Biochemist: The target is the bacterial large ribosomal subunit protein bL21: MYAVVRLAGEQVFVKPDDIIEVPKLDVVEGSTIRCEDVLLFSDGKDVKVGRPLVDGVSVLAEVLEHGKARKVIVFKMKRRKNYRRKNGHRQGFTRLKIKEISA

The starting binder is a nanobody, numbered sequentially rather than by an antibody scheme: QVQLVESGGGLVQAGGSLRLSCVVSGSIFGVLMMGWYRQAPGKQRELVAAILYDGKIAYVDSVKGRFTISKDNAKKTVYLQMNSLKPEDTADYFCNLVMEEDKRKFVWGQGTQVTVSS

Structure prediction before any mutation:
């Protein structure tokens, strides 16, 4: 059983019990979210492609934590002197545990 | 380290055919999905066809019977044979790959434009 879902503007391949990271979502840690933006779903026998979404399928995920990704370091090119601010370059992420894929 | 390069796009009249190719280079481990997506102007990128890790092949309904996805493991190449093309098939076509060990990251090519004229 697996799905491709759209989460936080990105497509993600998910299976039950996966732990994934997506761009930060405005959700409370410890809560459960339901993603209905399912683009592809398989129950192990058949596979369905949405047009654009697969009807009657959703993914439940538990919000584990929010964090900030390590900044991408571009050697020597980071010596731009006009950029004194050190914030805003780390992208936030939300770590999710995939609880189930409901069909 | 994994790179995807699409080719085979172009201008074709409605009813015509094209064959897209996607050459994969780099180390490939734990492939979950190989496929083709398309993006028309002003629209979101949409799945067209995929080969899944369990051997299943999926197509969006609008291309079933007209498009065929296949692969050649020796050449590390994924193909999309597109027959009976329609103006609504006009889009940028992108090859993709998803690997387990790369944290489920979707790897994309740069795309190849397909334009179907009336």
């Amino acid at each position: 059983m697996y799905a491709v879902v759209r989460l936080a503007g990105e497509q993600v391949f998910v299976k039950p019990d996966d732990i994934i990271e997506v761009p930060k979502l405005d959700v409370v840690e410890g809560s459960t979210i339901r993603c209905e933006d399912v683009l592809l779903f398989s129950d192990g026998k058949d596979v369905k492609v949405g047009r654009p979404l697969v009807d009657g399928v959703s993914v439940l995920a538990e919000v584990l934590e929010h964090g900030k990704a390590r900044k991408v370091i571009v050697f020597k090119m980071k010596r731009r002197k006009n950029y004194r601010r050190k914030n805003g370059h780390r992208q936030g992420f939300t770590r999710l545990k995939i609880k189930e894929i409901s069909a | 380290q994994v790179q995807l390069v699409e080719s085979g796009g172009g201008l074709v009249q409605a009813g015509g055919s094209l064959r897209l190719s996607c050459v994969v280079s780099g180390s490939i481990f734990g492939v979950l999905m190989m496929g083709w997506y398309r993006q028309a102007p002003g629209k979101q990128r949409e799945l067209v066809a995929a080969i899944l890790y369990d051997g299943k092949i999926a197509y969006v309904d609008s291309v079933k019977g007209r498009f065929t996805i296949s692969k050649d493991n020796a050449k590390k190449t994924v193909y999309l044979q597109m027959n009976s093309l329609k103006p609504e098939d006009t889009a940028d076509y992108f090859c993709n790959l998803v690997m387990e060990e790369d944290k489920r990251k979707f790897v994309w090519g740069q795309g190849t434009q397909v334009t179907v004229s009336s």

Where does it sit?

Structural biologist: Mostly on the target's strands, across Tyr2, Val4, Gln11, Val12, Phe13, Leu40, Val47 and Val49, with loop residues such as Lys15, Lys45 and Arg51 nearby. Every structure and outcome here is a computed prediction, not a laboratory measurement. Each trial modifies the best design so far, which we call the reference.

Biochemist: Is Ala58Gly, in CDR2, likely to hurt the interaction?

Structural biologist: No, it is predicted to help, and it becomes the reference. Alanine rests against the target's Val47, whereas glycine only grazes Val47 and Val49. The binder's Leu52 now reaches Val47, although its Phe106 loses the target's Phe13. Removing the methyl group may let CDR2 settle closer.

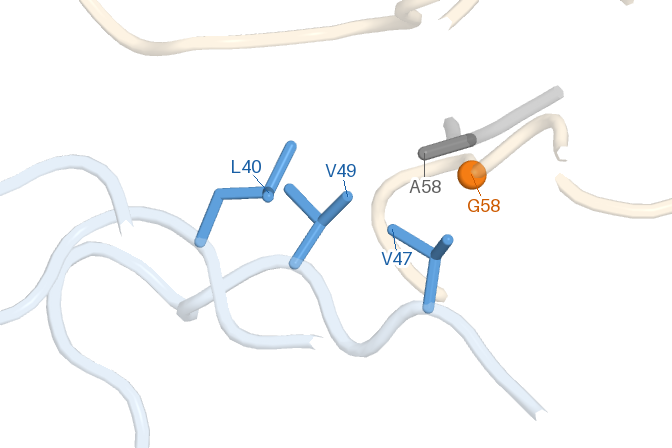
Ala58Gly beside the target's Leu40, Val47 and Val49, with the old side chain gray, the new one orange and target residues blue. These views use one predicted model apiece and draw its polar contacts as dashes; the text follows the consensus of the predictions, so the two can differ.

Biochemist: Does Phe106Trp, in CDR3, give the target a stronger partner?

Structural biologist: No, a weaker one in the prediction. Both rings lie against the target's Val4, Gln11 and Val12. The binder's Met33 loses the target's Phe13, and contact with the target's Arg51 passes from Asp61 to Val60. The larger ring may shift the nanobody without adding anything in this setting.

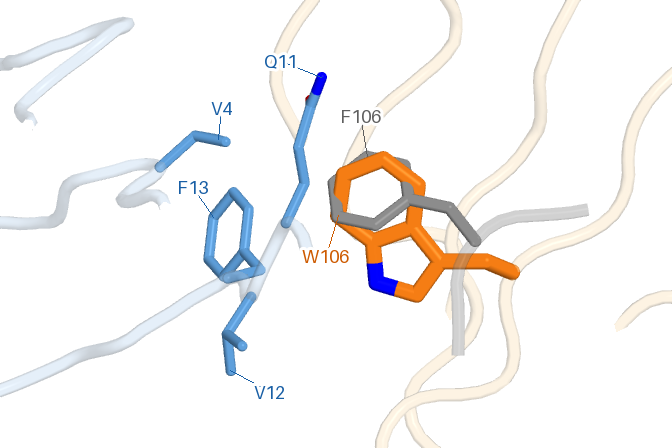
Phe106Trp with the target's Val4, Gln11, Val12 and Phe13.

Biochemist: What's the likely effect of Ile57Thr + Arg104Gln?

Structural biologist: Likely no real change, so the reference stays. Position 57 in CDR2 only brushes the target's Val47 either way. In CDR3, Arg104 hydrogen-bonds to the target's Phe13 backbone and forms a salt bridge with Asp18, but sits near the like-charged Lys15. Glutamine instead meets the target's Val12, Ile20 and Glu21, bonding to the Glu21 backbone. Gains and losses may cancel.

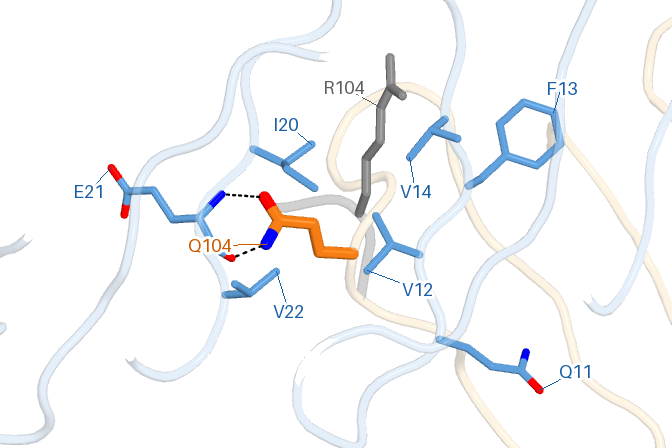
Arg104Gln with target residues including Val12, Phe13, Ile20 and Glu21.

Biochemist: Should I expect Tyr53Lys to boost binding?

Structural biologist: No, expect a steep decline. This CDR2 tyrosine nestles against the target's Tyr2 and Phe13, while lysine finds no lasting contact. The binder's Leu52 and Asp54 also lose contacts with the target's Leu40 and Tyr2, respectively. A flexible, charged chain seems a poor replacement for a ring among rings.

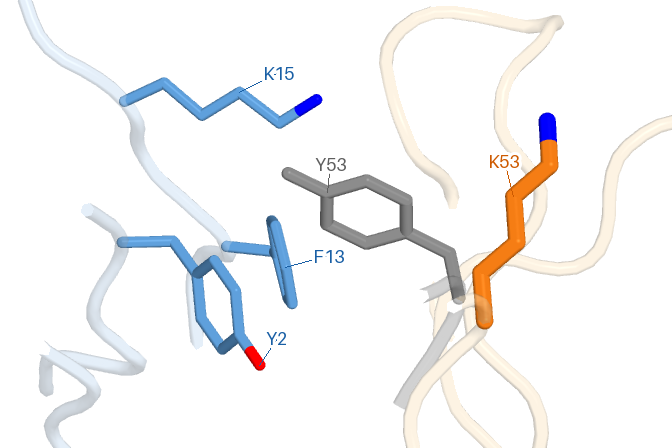
Tyr53Lys with the target's Tyr2, Phe13 and Lys15.

Biochemist: Relative to the reference, is Gly58Tyr a tighter or a looser binder?

Structural biologist: Much looser, by prediction, with no reliable placement on the target. Glycine lies right by the target's Val47 and Val49, where there is probably no room for a ring.

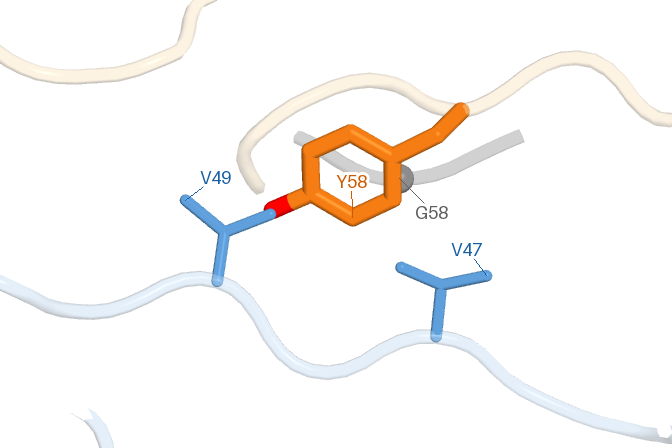
Gly58Tyr with the target's Val47 and Val49.

Biochemist: Does Gly58Asn + Glu100Asp gain or lose affinity?

Structural biologist: It loses a great deal of predicted affinity, and its position becomes uncertain. Glu100 in CDR3 only skims the target's Lys15 in the reference. Crowding by asparagine at 58 would fit the earlier trials, but the two substitutions cannot be separated.

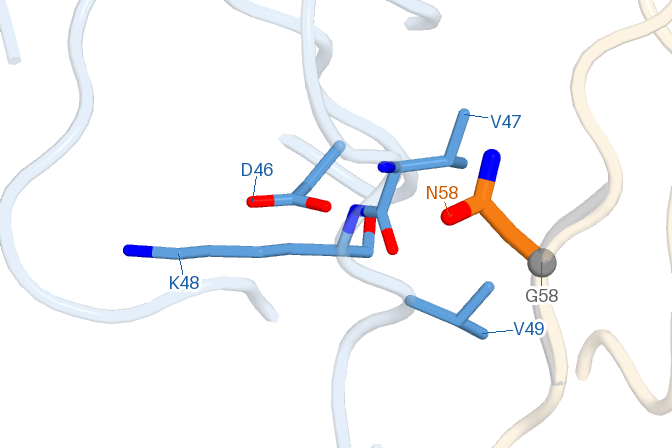
Gly58Asn, with the variant overlaid on the reference pose, beside target residues Asp46 to Val49.

Biochemist: Is Leu32Phe + Asp54Glu likely to hurt the interaction?

Structural biologist: Yes, it likely hurts badly, and no dependable arrangement emerges. In the reference, Leu32 in CDR1 leans on the target's Phe13, and Asp54 in CDR2 hydrogen-bonds to its Tyr2. Both substitutions keep the general chemistry but add size, so either could upset a close fit.

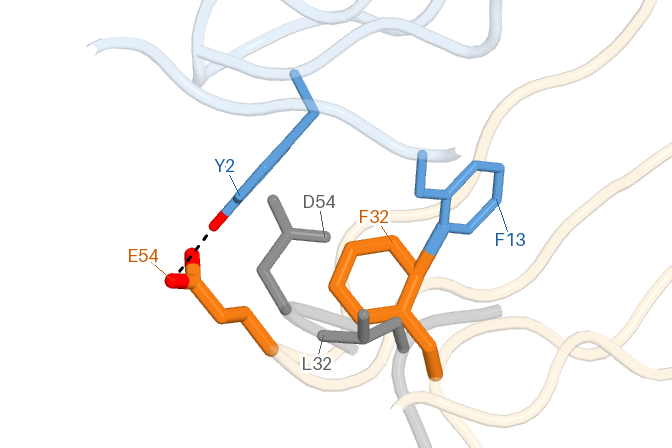
Leu32Phe + Asp54Glu with the target's Tyr2 and Phe13.

Biochemist: Does Tyr53Arg make a stronger partner than the reference?

Structural biologist: No, a far weaker one is predicted. Like lysine, arginine fails to keep the tyrosine's hold on the target's Tyr2 and Phe13, and the binder's Leu52 again leaves the target's Leu40. Losing the ring may be the cause, though positive charge near the target's Lys15 could contribute in both cases.

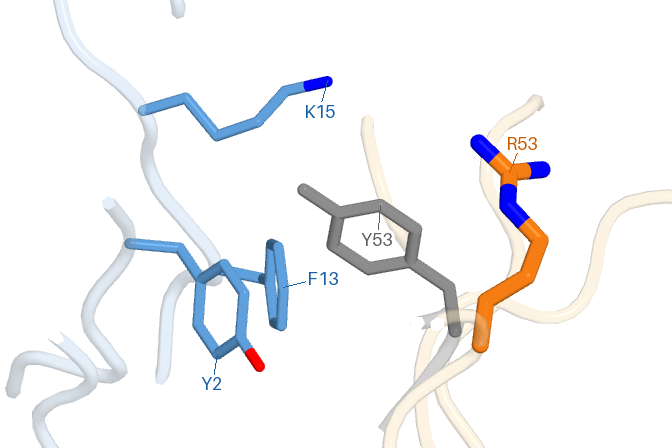
Tyr53Arg with the target's Tyr2, Phe13 and Lys15.

Biochemist: What's the likely effect of Arg104Ile?

Structural biologist: Likely a large loss in binding, with no trustworthy pose. Isoleucine's side chain can form neither arginine's salt bridge to the target's Asp18 nor a hydrogen bond to the Phe13 backbone. Since glutamine is tolerated, hydrogen bonding may matter more here than charge.

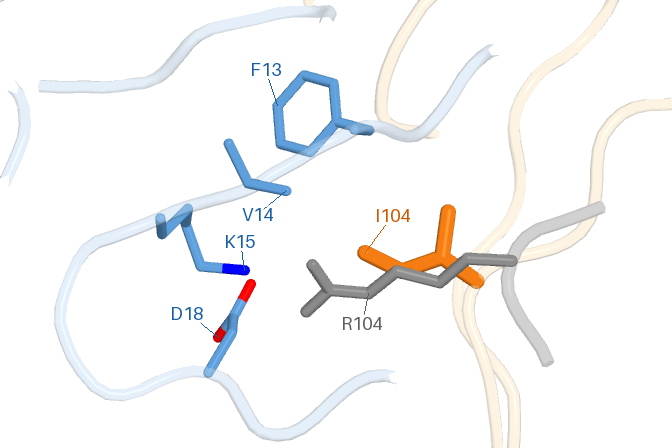
Arg104Ile with the target's Phe13, Val14, Lys15 and Asp18.

Biochemist: Should I expect a boost from Lys103Glu + Arg104Tyr?

Structural biologist: No, expect a sharp drop, again without a convincing pose. Lys103 in CDR3 lightly touches the target's Glu21, so glutamate could bring repulsion. Tyrosine meanwhile replaces a flexible polar chain with a rigid ring. Either could be responsible.

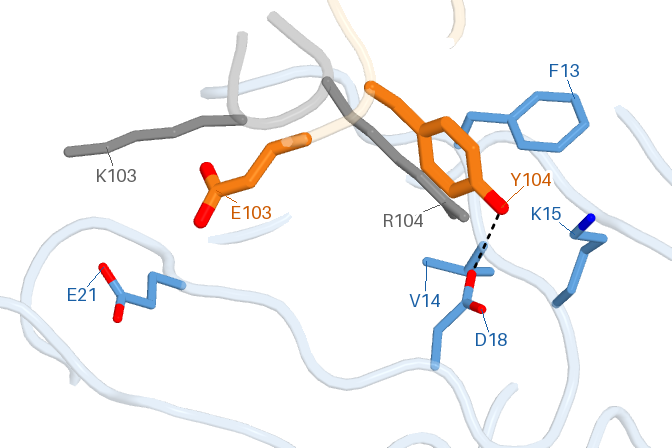
Lys103Glu + Arg104Tyr with target residues including Phe13, Lys15, Asp18 and Glu21.

Biochemist: Is Met33Val, in CDR1, tighter or looser?

Structural biologist: Far looser in the model, which cannot place it confidently. Methionine reaches the target's Phe13. Valine is also hydrophobic, but probably too short and branched to fill the same space.

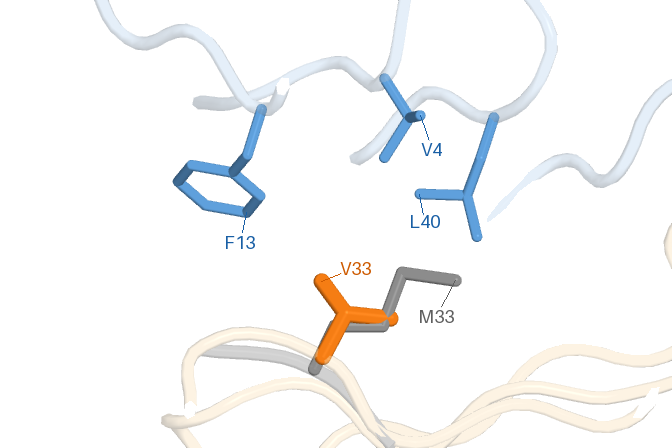
Met33Val with the target's Val4, Phe13 and Leu40.

Biochemist: Tell me whether Arg104Gln + Phe106Trp gains or loses affinity.

Structural biologist: It gains predicted affinity and becomes the new reference. Gln104 gives up the salt bridge with the target's Asp18 but escapes the like charge of Lys15, and both touches Phe13 and bonds to its backbone. Trp106 keeps the contacts with the target's Val4, Gln11 and Val12 and adds a hydrogen bond to the Gln11 backbone. The binder's Met33 also reaches Val4.

Tryptophan alone fares worse, and glutamine paired with Ile57Thr makes no difference. The two may therefore cooperate to seat CDR3 along the strand, although glutamine has not been tried alone.

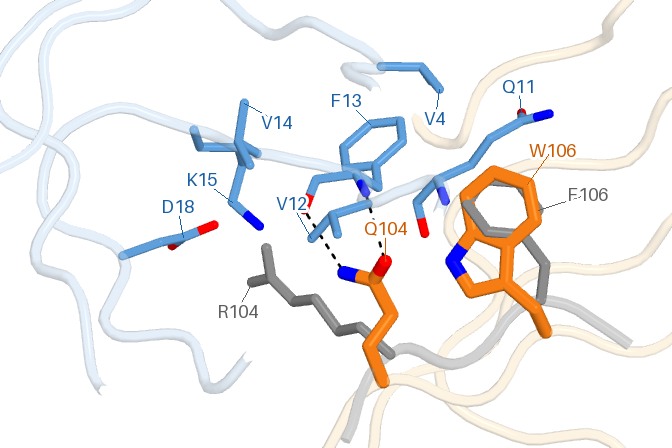
Arg104Gln + Phe106Trp with target residues including Val4, Gln11, Val12, Phe13, Lys15 and Asp18.

Biochemist: Is Leu52Tyr + Tyr59Phe likely to do harm?

Structural biologist: Yes, considerable harm is predicted. In CDR2, tyrosine at 52 meets the same target residues as leucine, namely Tyr2, Leu40 and Val47, while position 59 still only grazes Val49. The binder's Met33 loses the target's Val4, but that hardly explains so large a fall.

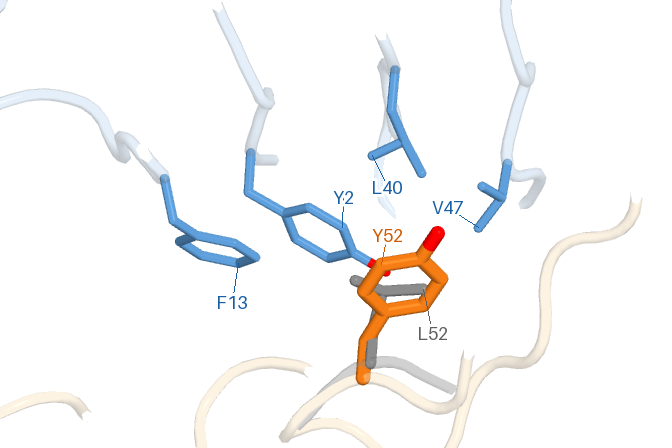
Leu52Tyr with the target's Tyr2, Phe13, Leu40 and Val47.

Biochemist: Does Met99Leu give the target a stronger partner?

Structural biologist: No, the prediction is a weaker one. Neither side chain at this CDR3 position stays in touch with the target. Yet the binder's Gln104 loses the target's Phe13 to Lys103, and Met33 trades the target's Val4 for Leu40. The substitution may act indirectly by reshaping the loop.

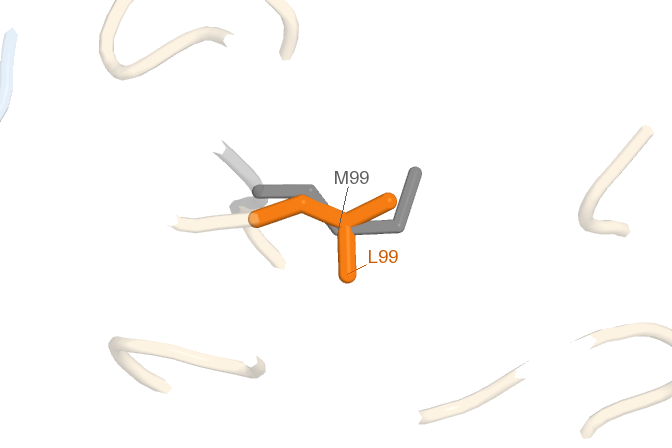
Met99Leu, with no target residue near enough to be drawn.

Biochemist: What's the likely effect of Gly58Gln?

Structural biologist: Likely a major loss in binding. Glutamine makes more local contact than glycine, pressing on the target's Val47 and Val49 and bonding to the Val47 backbone. However, the binder's Met33, Tyr37 and Leu47 lose packing against the target's Phe13, Gln11 and Leu40, respectively. A side chain here seems to prop the surfaces apart.

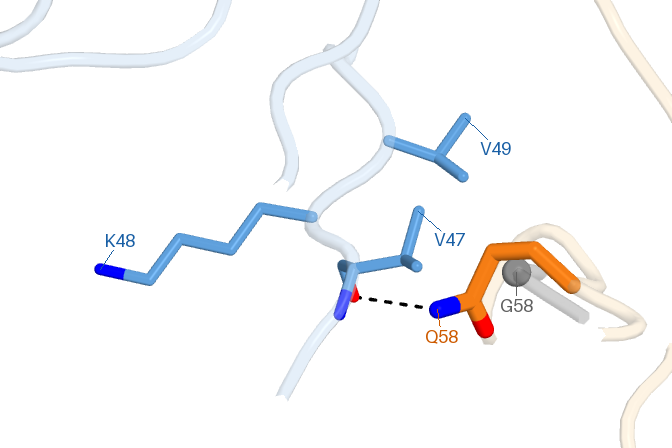
Gly58Gln with the target's Val47, Lys48 and Val49.

Biochemist: Should I expect Tyr59Trp + Trp106Gln to boost binding?

Structural biologist: No, expect a large decline. Position 59 remains marginal beside the target's Val49. Gln106 keeps the hydrogen bond to the target's Gln11 backbone but loses the ring's packing on Val4, Gln11 and Val12. The binder's Tyr37 also lets go of Gln11, and Met33 of Phe13. The missing ring is the likelier cause, though it is not isolated.

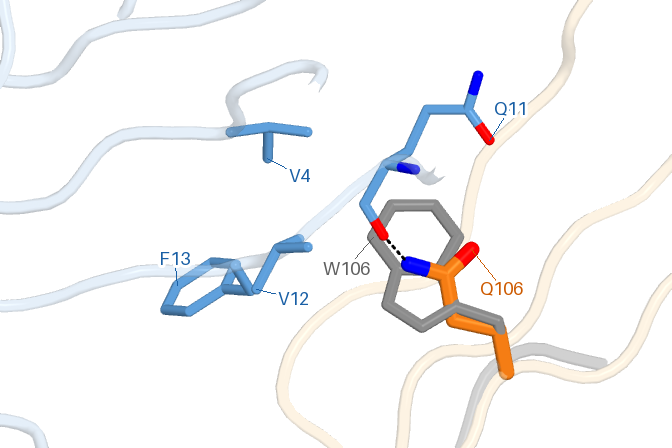
Trp106Gln with the target's Val4, Gln11, Val12 and Phe13.

Biochemist: Which design comes out best overall?

Structural biologist: The one carrying Ala58Gly + Arg104Gln + Phe106Trp. It is predicted to bind far better than the starting design, with a confidently modelled interface.

Its sequence is: QVQLVESGGGLVQAGGSLRLSCVVSGSIFGVLMMGWYRQAPGKQRELVAAILYDGKIGYVDSVKGRFTISKDNAKKTVYLQMNSLKPEDTADYFCNLVMEEDKQKWVWGQGTQVTVSS

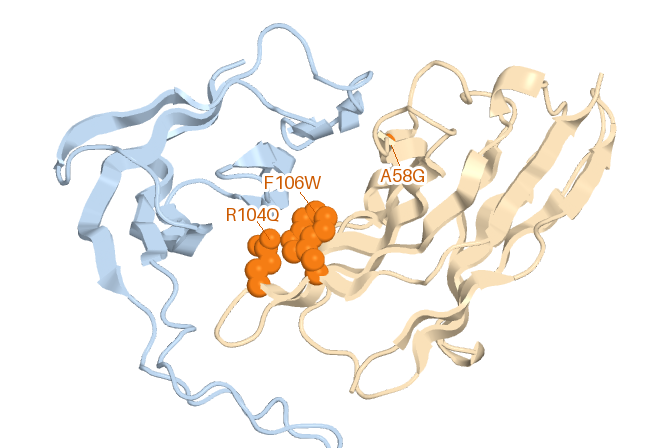
The final complex, with the target pale blue, the binder pale orange and side chains that differ from the start as orange spheres.

Biochemist: So what does this target want from a binder?

Structural biologist: The predictions favor close hydrophobic cover of the target's Tyr2 and Phe13 by the binder's Leu32, Met33, Leu52 and aromatic Tyr53, with Asp54 hydrogen-bonding to Tyr2. Along the target's Gln11 to Phe13, they favor polar Gln104 together with Trp106, combining backbone hydrogen bonds with ring packing. The framework keeps its part throughout the best design, with Tyr37 on the target's Gln11 and Leu47 on its Leu40 and Val49. Opposite the target's Val47 and Val49, glycine at 58 does best.

They argue against bulk at binder position 58, lysine or arginine at 53, valine at 33 and isoleucine at 104. Even a mild change away from the interface, as at 99, can cost predicted binding, and a new local contact offers little if the wider fit suffers.